Client: The target is elongation factor 1-beta from Nanoarchaeota: MGRYVVITLKISPNDVDVDLEKVNEKVKEIIKNFGGQYLSHEIQPIAFGLNSLNVKFLYPDQEFNEEELLNQINSIEGVSSSEVISVSLAQL

The starting design is a 90-residue minibinder: SNYELTEEEVFEIGIKRLREVVEENGLDPGELKDFKIKELNKEPLSTWYEVTALGRGFEITAFVIAEDKGDHAEATILFELSEDFLRRVQ

The predicted pose of the binder on its target:
Amino acid sequence: MGRYVVITLKISPNDVDVDLEKVNEKVKEIIKNFGGQYLSHEIQPIAFGLNSLNVKFLYPDQEFNEEELLNQINSIEGVSSSEVISVSLAQL
Amino acid sequence: SNYELTEEEVFEIGIKRLREVVEENGLDPGELKDFKIKELNKEPLSTWYEVTALGRGFEITAFVIAEDKGDHAEATILFELSEDFLRRVQ
């Protein structure tokens, strides 16, 4: 009843020039439509000039269609790949 | 509406909850340090916050949902059971 999962996504751009803040805005909308609650994002350096977008969101502790979520995110212009890198439980 | 908790009030609630959870799991709440609050998302009648602290070998997080219910304030608190916290208490 009061159980959720905290999911962290790592989203990798296909070019150093991709505006990850704009990607994050689109990811927020996808998460909302998927039934999740956006929590935060971080732009994490990987190499000189290349960053990833890490997004954290809350989702009810129920069946999670990871494939569908990642497919929608991968359809964003400028996104090369995405993956779930962390899942933790959050509860009352 | 006039029933939404202030950020300072939410911070106090989150700190108290983090200390309680640590103590309930057999750890010393007095060892928690570096308490921080961050507003996550704000809607007309609800605001989400993240309250964090550092313990010995772990970071702990509470999500506080502050709601204006029209005739009272309500705070719902979710504690994240992170891997480093679970490792410390198990």

Where do they meet?

Consultant: Every structure and binding outcome here is computed, and none is measured. The site lies mainly on the target's strands. Binder Leu40, Trp48 and Phe63 together cover target Val6, Gln37, Leu39 and Leu58. Binder residues 78 to 81 run alongside the target's C-terminal stretch, Ser88 to Leu92, with binder Phe79 and Leu81 forming backbone hydrogen bonds to it.

Client: Does the L78H variant retain, exceed or fall short of the starting design's binding?

Consultant: It is predicted to fall far short. Binder Leu78 rests against target Tyr4, Ala90, Gln91 and Leu92, whereas the histidine variant has no reliable placement on the target. A polar ring probably suits this largely nonpolar patch poorly. The start remains the parent sequence, the best so far and the basis for further changes.

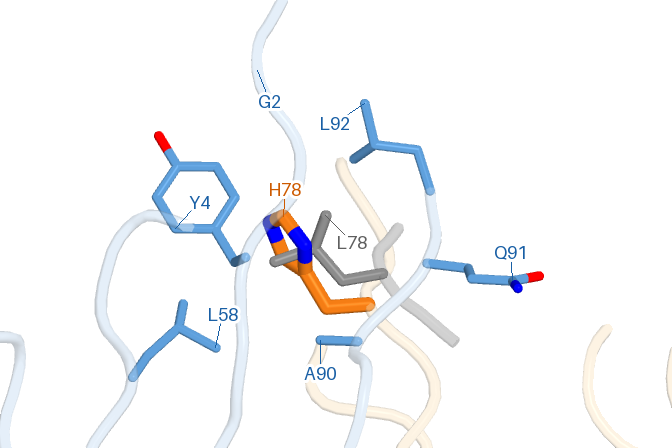
L78H near target Tyr4, Leu58 and Leu92, with the old side chain gray, the new one orange and target residues blue. Here and below, any dashes link polar atoms that lie close in one sampled model; the text counts only contacts that most of the models share.

Client: Does K38Q/W48Q make this a weaker binder?

Consultant: Yes, far weaker in the prediction, with no dependable bound arrangement. Binder Lys38 only grazes target Ser40, while Trp48 lies against target Gln37 and Leu58. Replacing that ring with a polar amide is a plausible cause, but the changes are not separated.

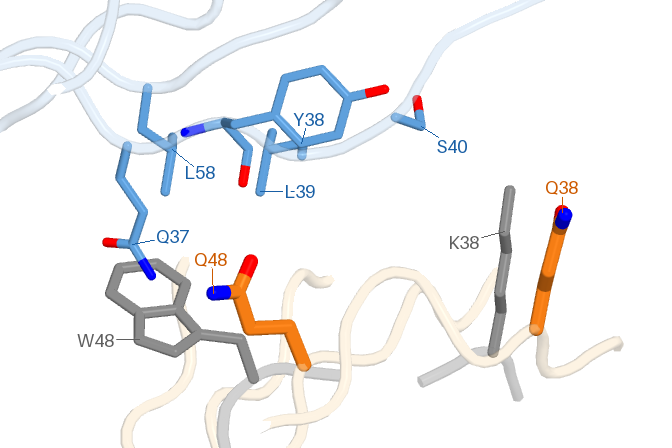
K38Q/W48Q with target Gln37, Leu39, Ser40 and Leu58.

Client: Does the I77V variant bind less or more avidly than the parent sequence?

Consultant: More avidly, by prediction, so I77V is carried forward. Either side chain, on the binder's fourth strand, only brushes target Gln91 and Leu92. Binder Trp48 gains contact with target Leu39, but the contacts at 77 itself do not explain the improvement.

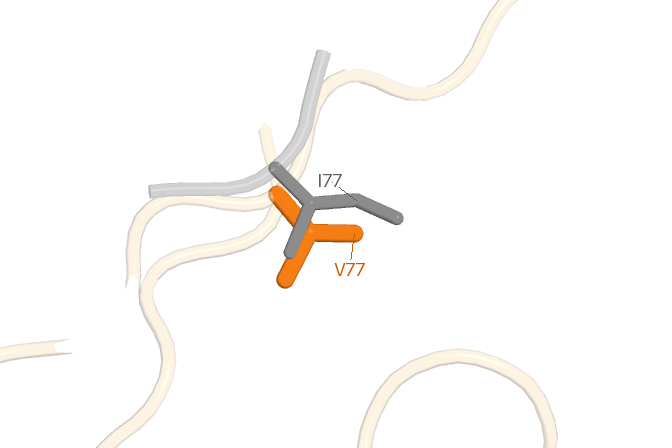
I77V, with no target residue close enough to be drawn.

Client: Hypothetically, would L78F make binding worse or better?

Consultant: Worse, as modelled. Binder Phe78 keeps leucine's contacts with target Tyr4, Leu58 and Leu92 but loses Gln91. The larger, rigid ring may fit awkwardly among its present neighbors.

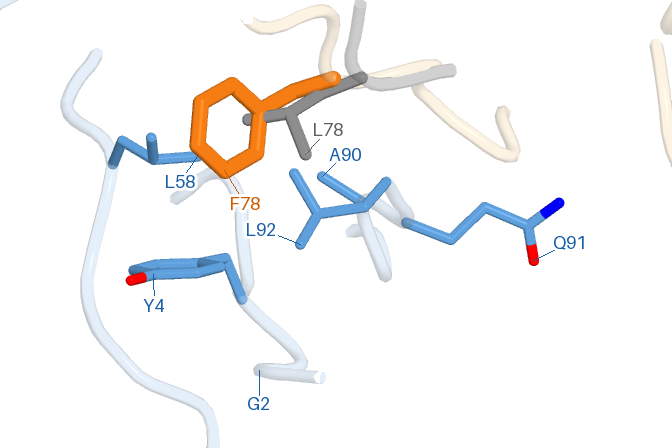
L78F with target Tyr4, Leu58, Gln91 and Leu92.

Client: Does N41D retain, exceed or fall short of the parent sequence's binding?

Consultant: It is predicted to exceed it by far. Asn41, on the binder's first strand, hardly reaches target Gln37 and Tyr38. Aspartate is similar in size but negatively charged: it forms a salt bridge with target Lys28, sits against target Tyr38 and Leu39, and makes a backbone hydrogen bond with the latter. Binder Phe63 also reaches target Lys56. The charge pair probably anchors this strand, and N41D joins the parent sequence.

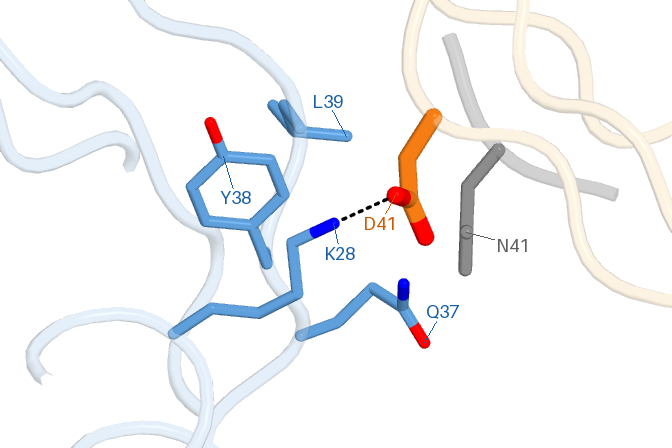
N41D with target Lys28, Tyr38 and Leu39.

Client: Does E80Q/L81F weaken binding?

Consultant: Yes, predicted binding is far weaker. Binder residue 80 loses its charge and its packing against target Ser88, though it still hydrogen-bonds there and touches target Val6. Binder Phe81 keeps leucine's contacts with target Leu89 and Gln91. Elsewhere, binder Asp41 and Phe63 lose packing against target Leu39 and Lys56, respectively. Neither change can be blamed alone.

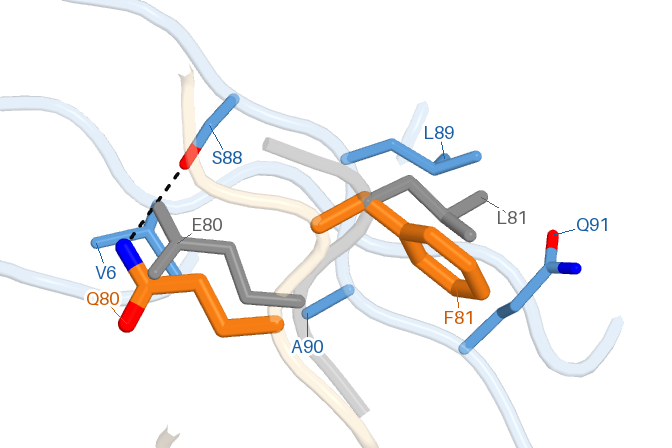
E80Q/L81F with target Val6, Ser88, Leu89 and Gln91.

Client: Can you tell me whether F79S binds less or more avidly than the parent sequence?

Consultant: Far less avidly, by prediction. The backbone hydrogen bond to target Gln91 survives, but binder Asp41 loses its hold on target Leu39, and binder Phe63 leaves target Lys56. The ring at 79 may support the binder's own structure in a way that small serine cannot.

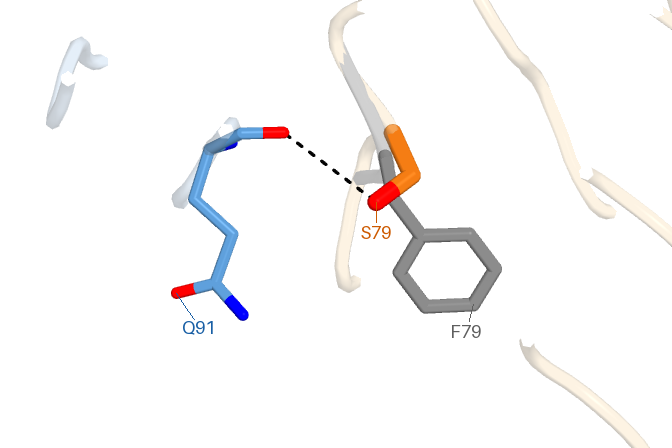
F79S with target Gln91.

Client: Would D41T/L78I make binding worse or better?

Consultant: Worse, as computed. Neutral binder Thr41 gives up the salt bridge to target Lys28 and only skims target Tyr38 and Leu39. Binder Ile78 exchanges target Leu92 for Ala90. The lost charge is a likely contributor, though isoleucine's different branching may also matter.

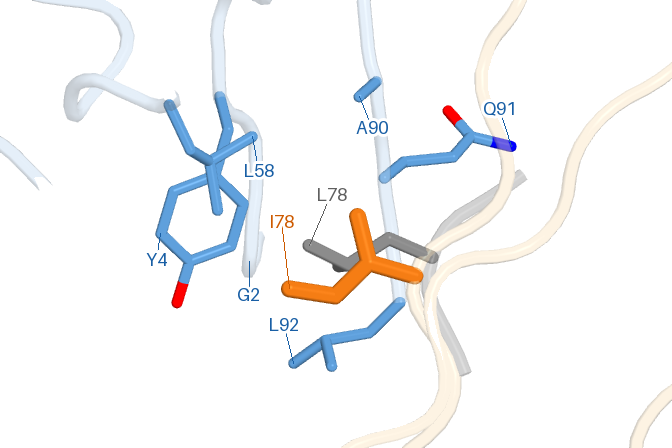
L78I with target Tyr4, Leu58, Ala90 and Leu92.

Client: With binder Asp41 now present, does L78F retain, exceed or fall short of the parent sequence's binding?

Consultant: It falls far short in the prediction. Binder Phe78 again loses target Gln91, and binder Asp41 loses its links to target Lys28, Tyr38 and the Leu39 backbone. New bonds from binder Arg17 to target Leu92 and from binder Glu80 to target Lys56 apparently do not compensate.

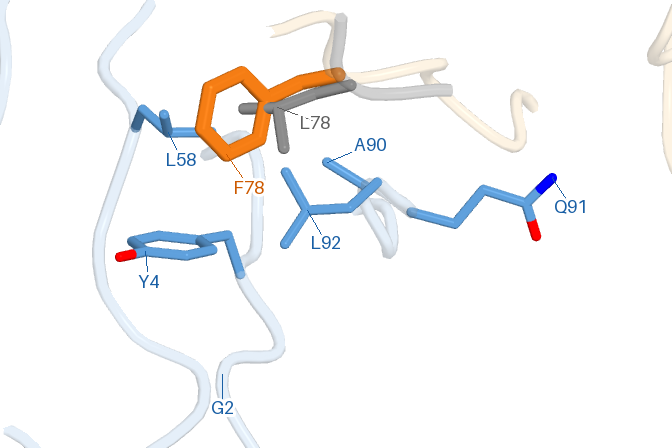
L78F amid target Tyr4, Leu58, Gln91 and Leu92.

Client: Does W48V/L78F make this a weaker binder?

Consultant: No, it is predicted to be a stronger one, and both changes enter the parent sequence. Val48, on the binder's second strand, keeps target Leu39 but releases Gln37 and Leu58, while binder Phe78 meets target Tyr4, Leu58 and Leu92. Binder Glu43 gains a salt bridge to target Lys28, binder Ile65 reaches target Gln37, and binder Arg17 bonds to the target's Leu92 backbone. Binder Asp41 and Phe63 lose target Leu39 and Val6, respectively.

Only W48V distinguishes this round from the previous one, so valine helps when Phe78 is present. Perhaps two large rings crowd each other around target Leu58.

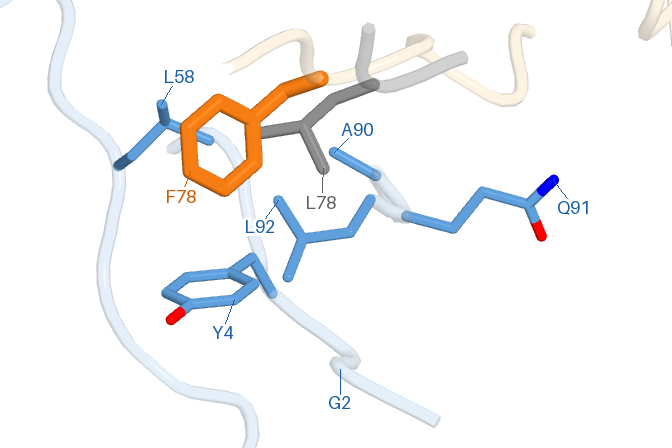
L78F beside target Tyr4, Leu58 and Leu92.

Client: Does F63R/L81M bind less or more avidly than this parent sequence?

Consultant: Far less avidly, as modelled. Binder Met81 preserves leucine's contacts with target Leu89. On the binder's third strand, Phe63 rests on target Leu39, whereas arginine only grazes target Leu39 and Lys56. Lost nonpolar contact and a positive charge near lysine could explain this, although F63R is not isolated.

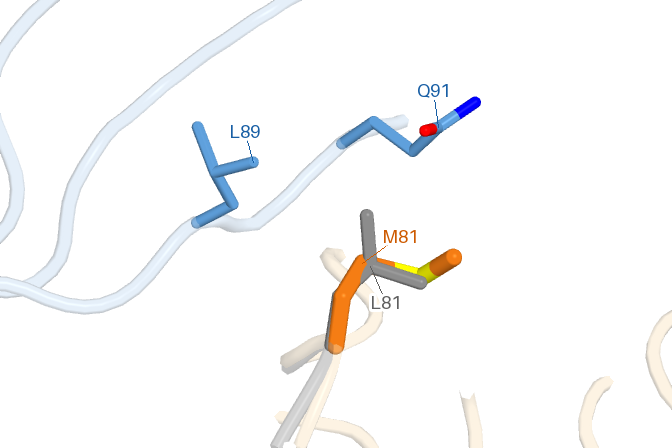
L81M with target Leu89 and Gln91.

Client: Hypothetically, would D41H/V89N make binding worse or better?

Consultant: Worse, by prediction. Binder His41 lies against target Lys28 and Tyr38, but the salt bridges from binder positions 41 and 43 to that lysine disappear. Binder residue 89, in the second helix, has no lasting target contact either way. That points toward the lost charge pairs, without excluding an effect on the helix.

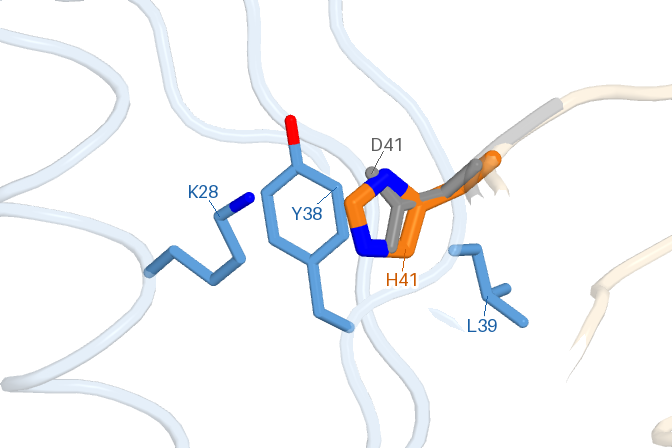
D41H with target Lys28, Tyr38 and Leu39.

Client: Does L40R/E43Q retain, exceed or fall short of the parent sequence's binding?

Consultant: It is expected to fall short. Binder Arg40 leaves target Leu39, gaining a salt bridge with target Glu42 and a hydrogen bond to the target's His41 backbone. Binder Gln43 loses glutamate's salt bridges to target Lys28 and Lys32. The new polar contacts seem not to repay those losses.

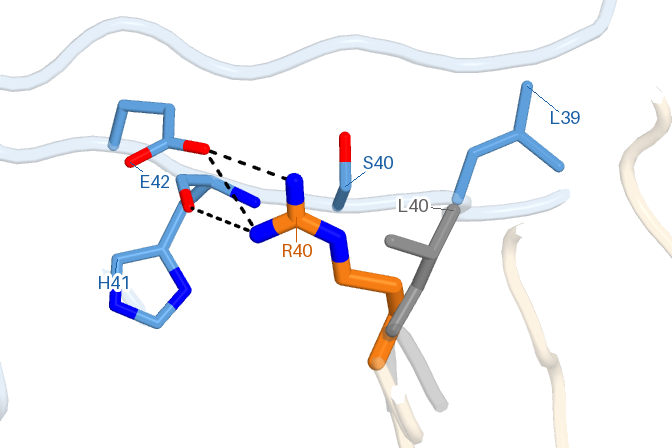
L40R with target Leu39, Ser40, His41 and Glu42.

Client: Does F79H weaken binding?

Consultant: No, predicted binding is about unchanged, and the parent sequence stays. Binder His79 keeps the backbone bond to target Gln91 and adds packing and another hydrogen bond there. Set beside serine's result, this suggests that a ring matters here, even a polar one.

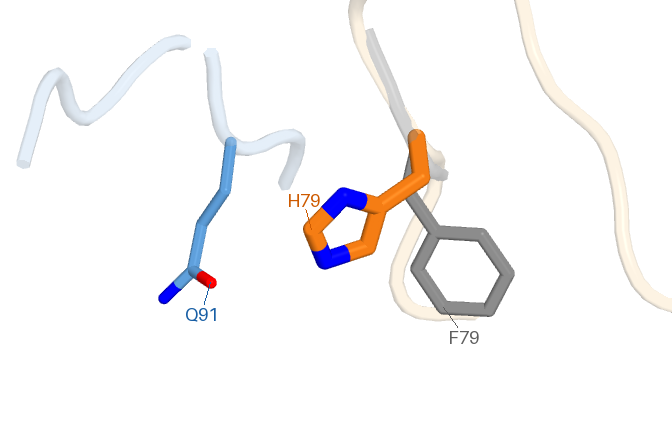
F79H with target Gln91.

Client: Does F78W/E80N bind less or more avidly than the parent sequence?

Consultant: Less avidly, as computed. Binder Trp78 adds contact with target Ala90 and Gln91, but the shorter Asn80 loses target Val6 while still bonding to target Ser88. Binder Arg17 also lets go of target Leu92. Either added bulk at 78 or lost reach and charge at 80 could be responsible.

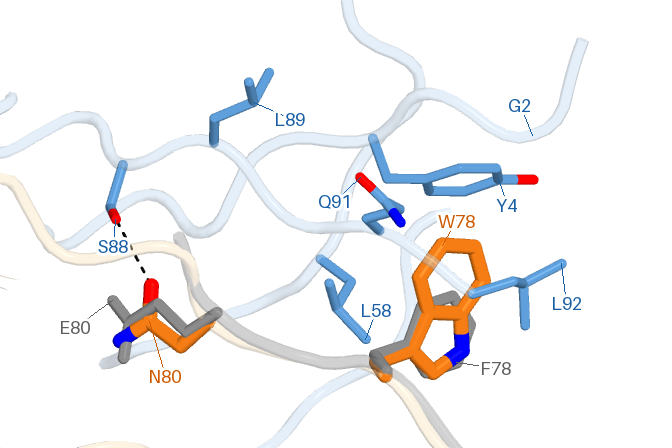
F78W/E80N with target Tyr4, Leu58, Ser88 and Leu92.

Client: Would D41W make binding worse or better?

Consultant: Worse, in the prediction. Tryptophan spreads across target Lys28, Tyr38 and His41 but cannot form aspartate's salt bridge. This single change suggests that charge is worth more here than contact area.

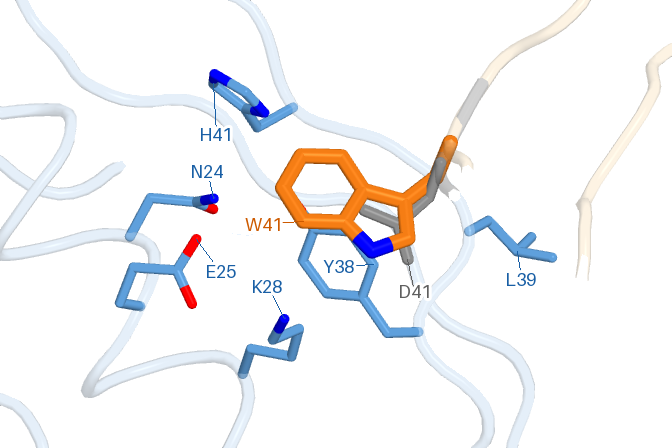
D41W with target Lys28, Tyr38 and His41.

Client: Does R17H/D41V retain, exceed or fall short of the parent sequence's binding?

Consultant: It is predicted to fall far short. His17, in the binder's first helix, loses arginine's bond to the target's Leu92 backbone. Binder Val41 keeps target Tyr38, but neither it nor binder Glu43 pairs with target Lys28, and binder Val48 leaves target Leu39. Losses in separate parts of the site may add up.

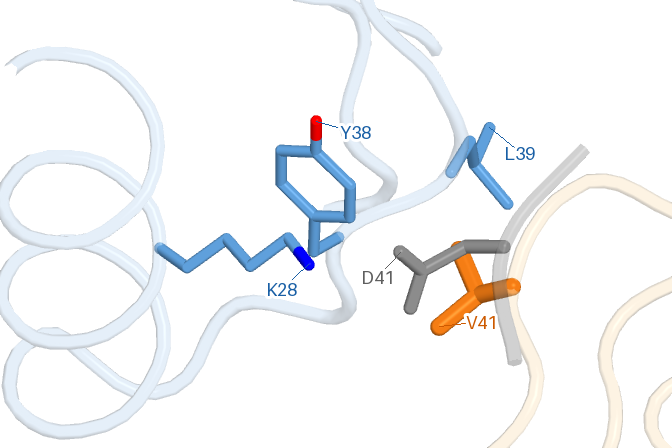
D41V with target Lys28, Tyr38 and Leu39.

Client: Does L40F make this a weaker binder?

Consultant: No, modelled binding is about the same, and the parent sequence keeps Leu40. Phenylalanine stays on target Ser40 and trades target Leu39 for His41. Gains and losses elsewhere may cancel: for example, binder Asp41 gains a salt bridge to target Lys32 as binder Glu43 loses one to target Lys28.

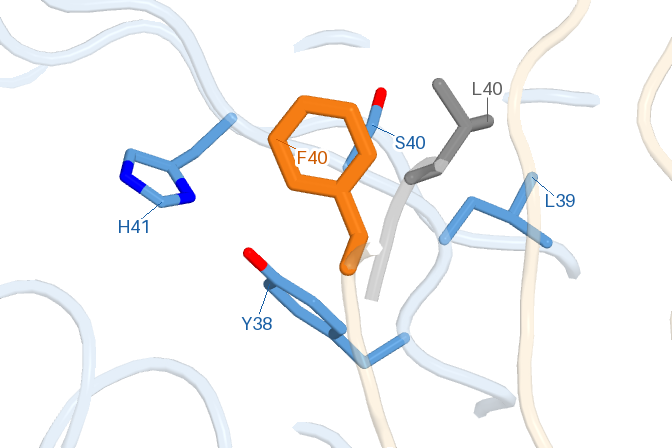
L40F with target Leu39, Ser40 and His41.

Client: Does F78A bind less or more avidly than the parent sequence?

Consultant: About equally avidly, by prediction, so the change is not kept. Binder Ala78 loses target Tyr4 but still meets target Leu58 and Leu92, and binder Thr76 now touches the latter too. A large side chain at 78 appears dispensable in this background.

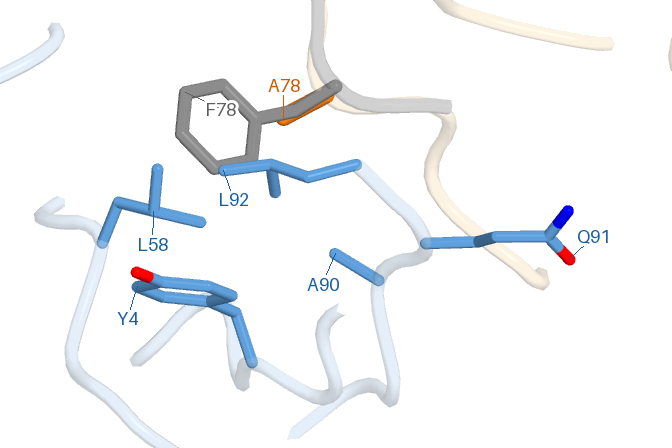
F78A with target Tyr4, Leu58 and Leu92.

Client: Which design is best overall?

Consultant: The one carrying N41D/W48V/I77V/L78F, which has a confidently modelled interface and is predicted to bind far better than the start: SNYELTEEEVFEIGIKRLREVVEENGLDPGELKDFKIKELDKEPLSTVYEVTALGRGFEITAFVIAEDKGDHAEATVFFELSEDFLRRVQ

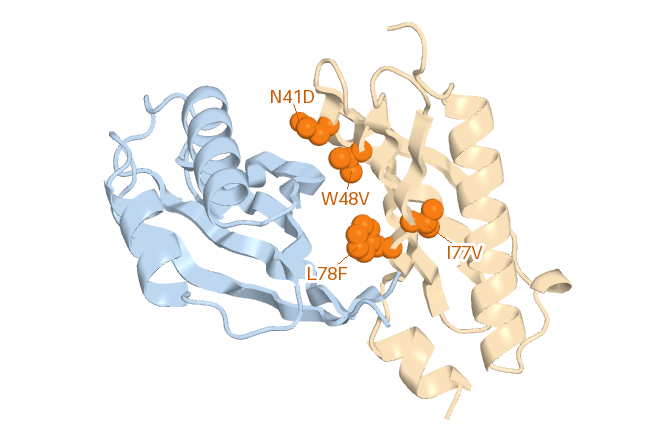
The whole final complex, target pale blue and binder pale orange, with side chains that differ from the start as orange spheres.

Client: What does this target want from a binder?

Consultant: The predictions favor negative charge facing target Lys28 and Lys32. The evidence is clearest for binder Asp41, where neutral replacements are best avoided, and less direct for Glu43. They also favor nonpolar cover around target Leu39 and Gln37, supplied by binder Leu40, Val48, Phe63 and Ile65. Phenylalanine is tolerated at 40, while arginine at 40 or 63 and glutamine at 48 appear only in losing pairs of changes.

Along the target's C-terminal stretch, they favor backbone pairing through binder positions 79 and 81, with valine at 77 and a ring rather than serine at 79. Binder Glu80 and Arg17 seem worth keeping for their hydrogen bonds to target Ser88 and Leu92, though neither is changed alone. Binder position 78 suits a nonpolar side chain rather than histidine, and its size depends on its neighbors: phenylalanine or alanine serves alongside Val48, but the predictions disfavor Phe78 together with Trp48.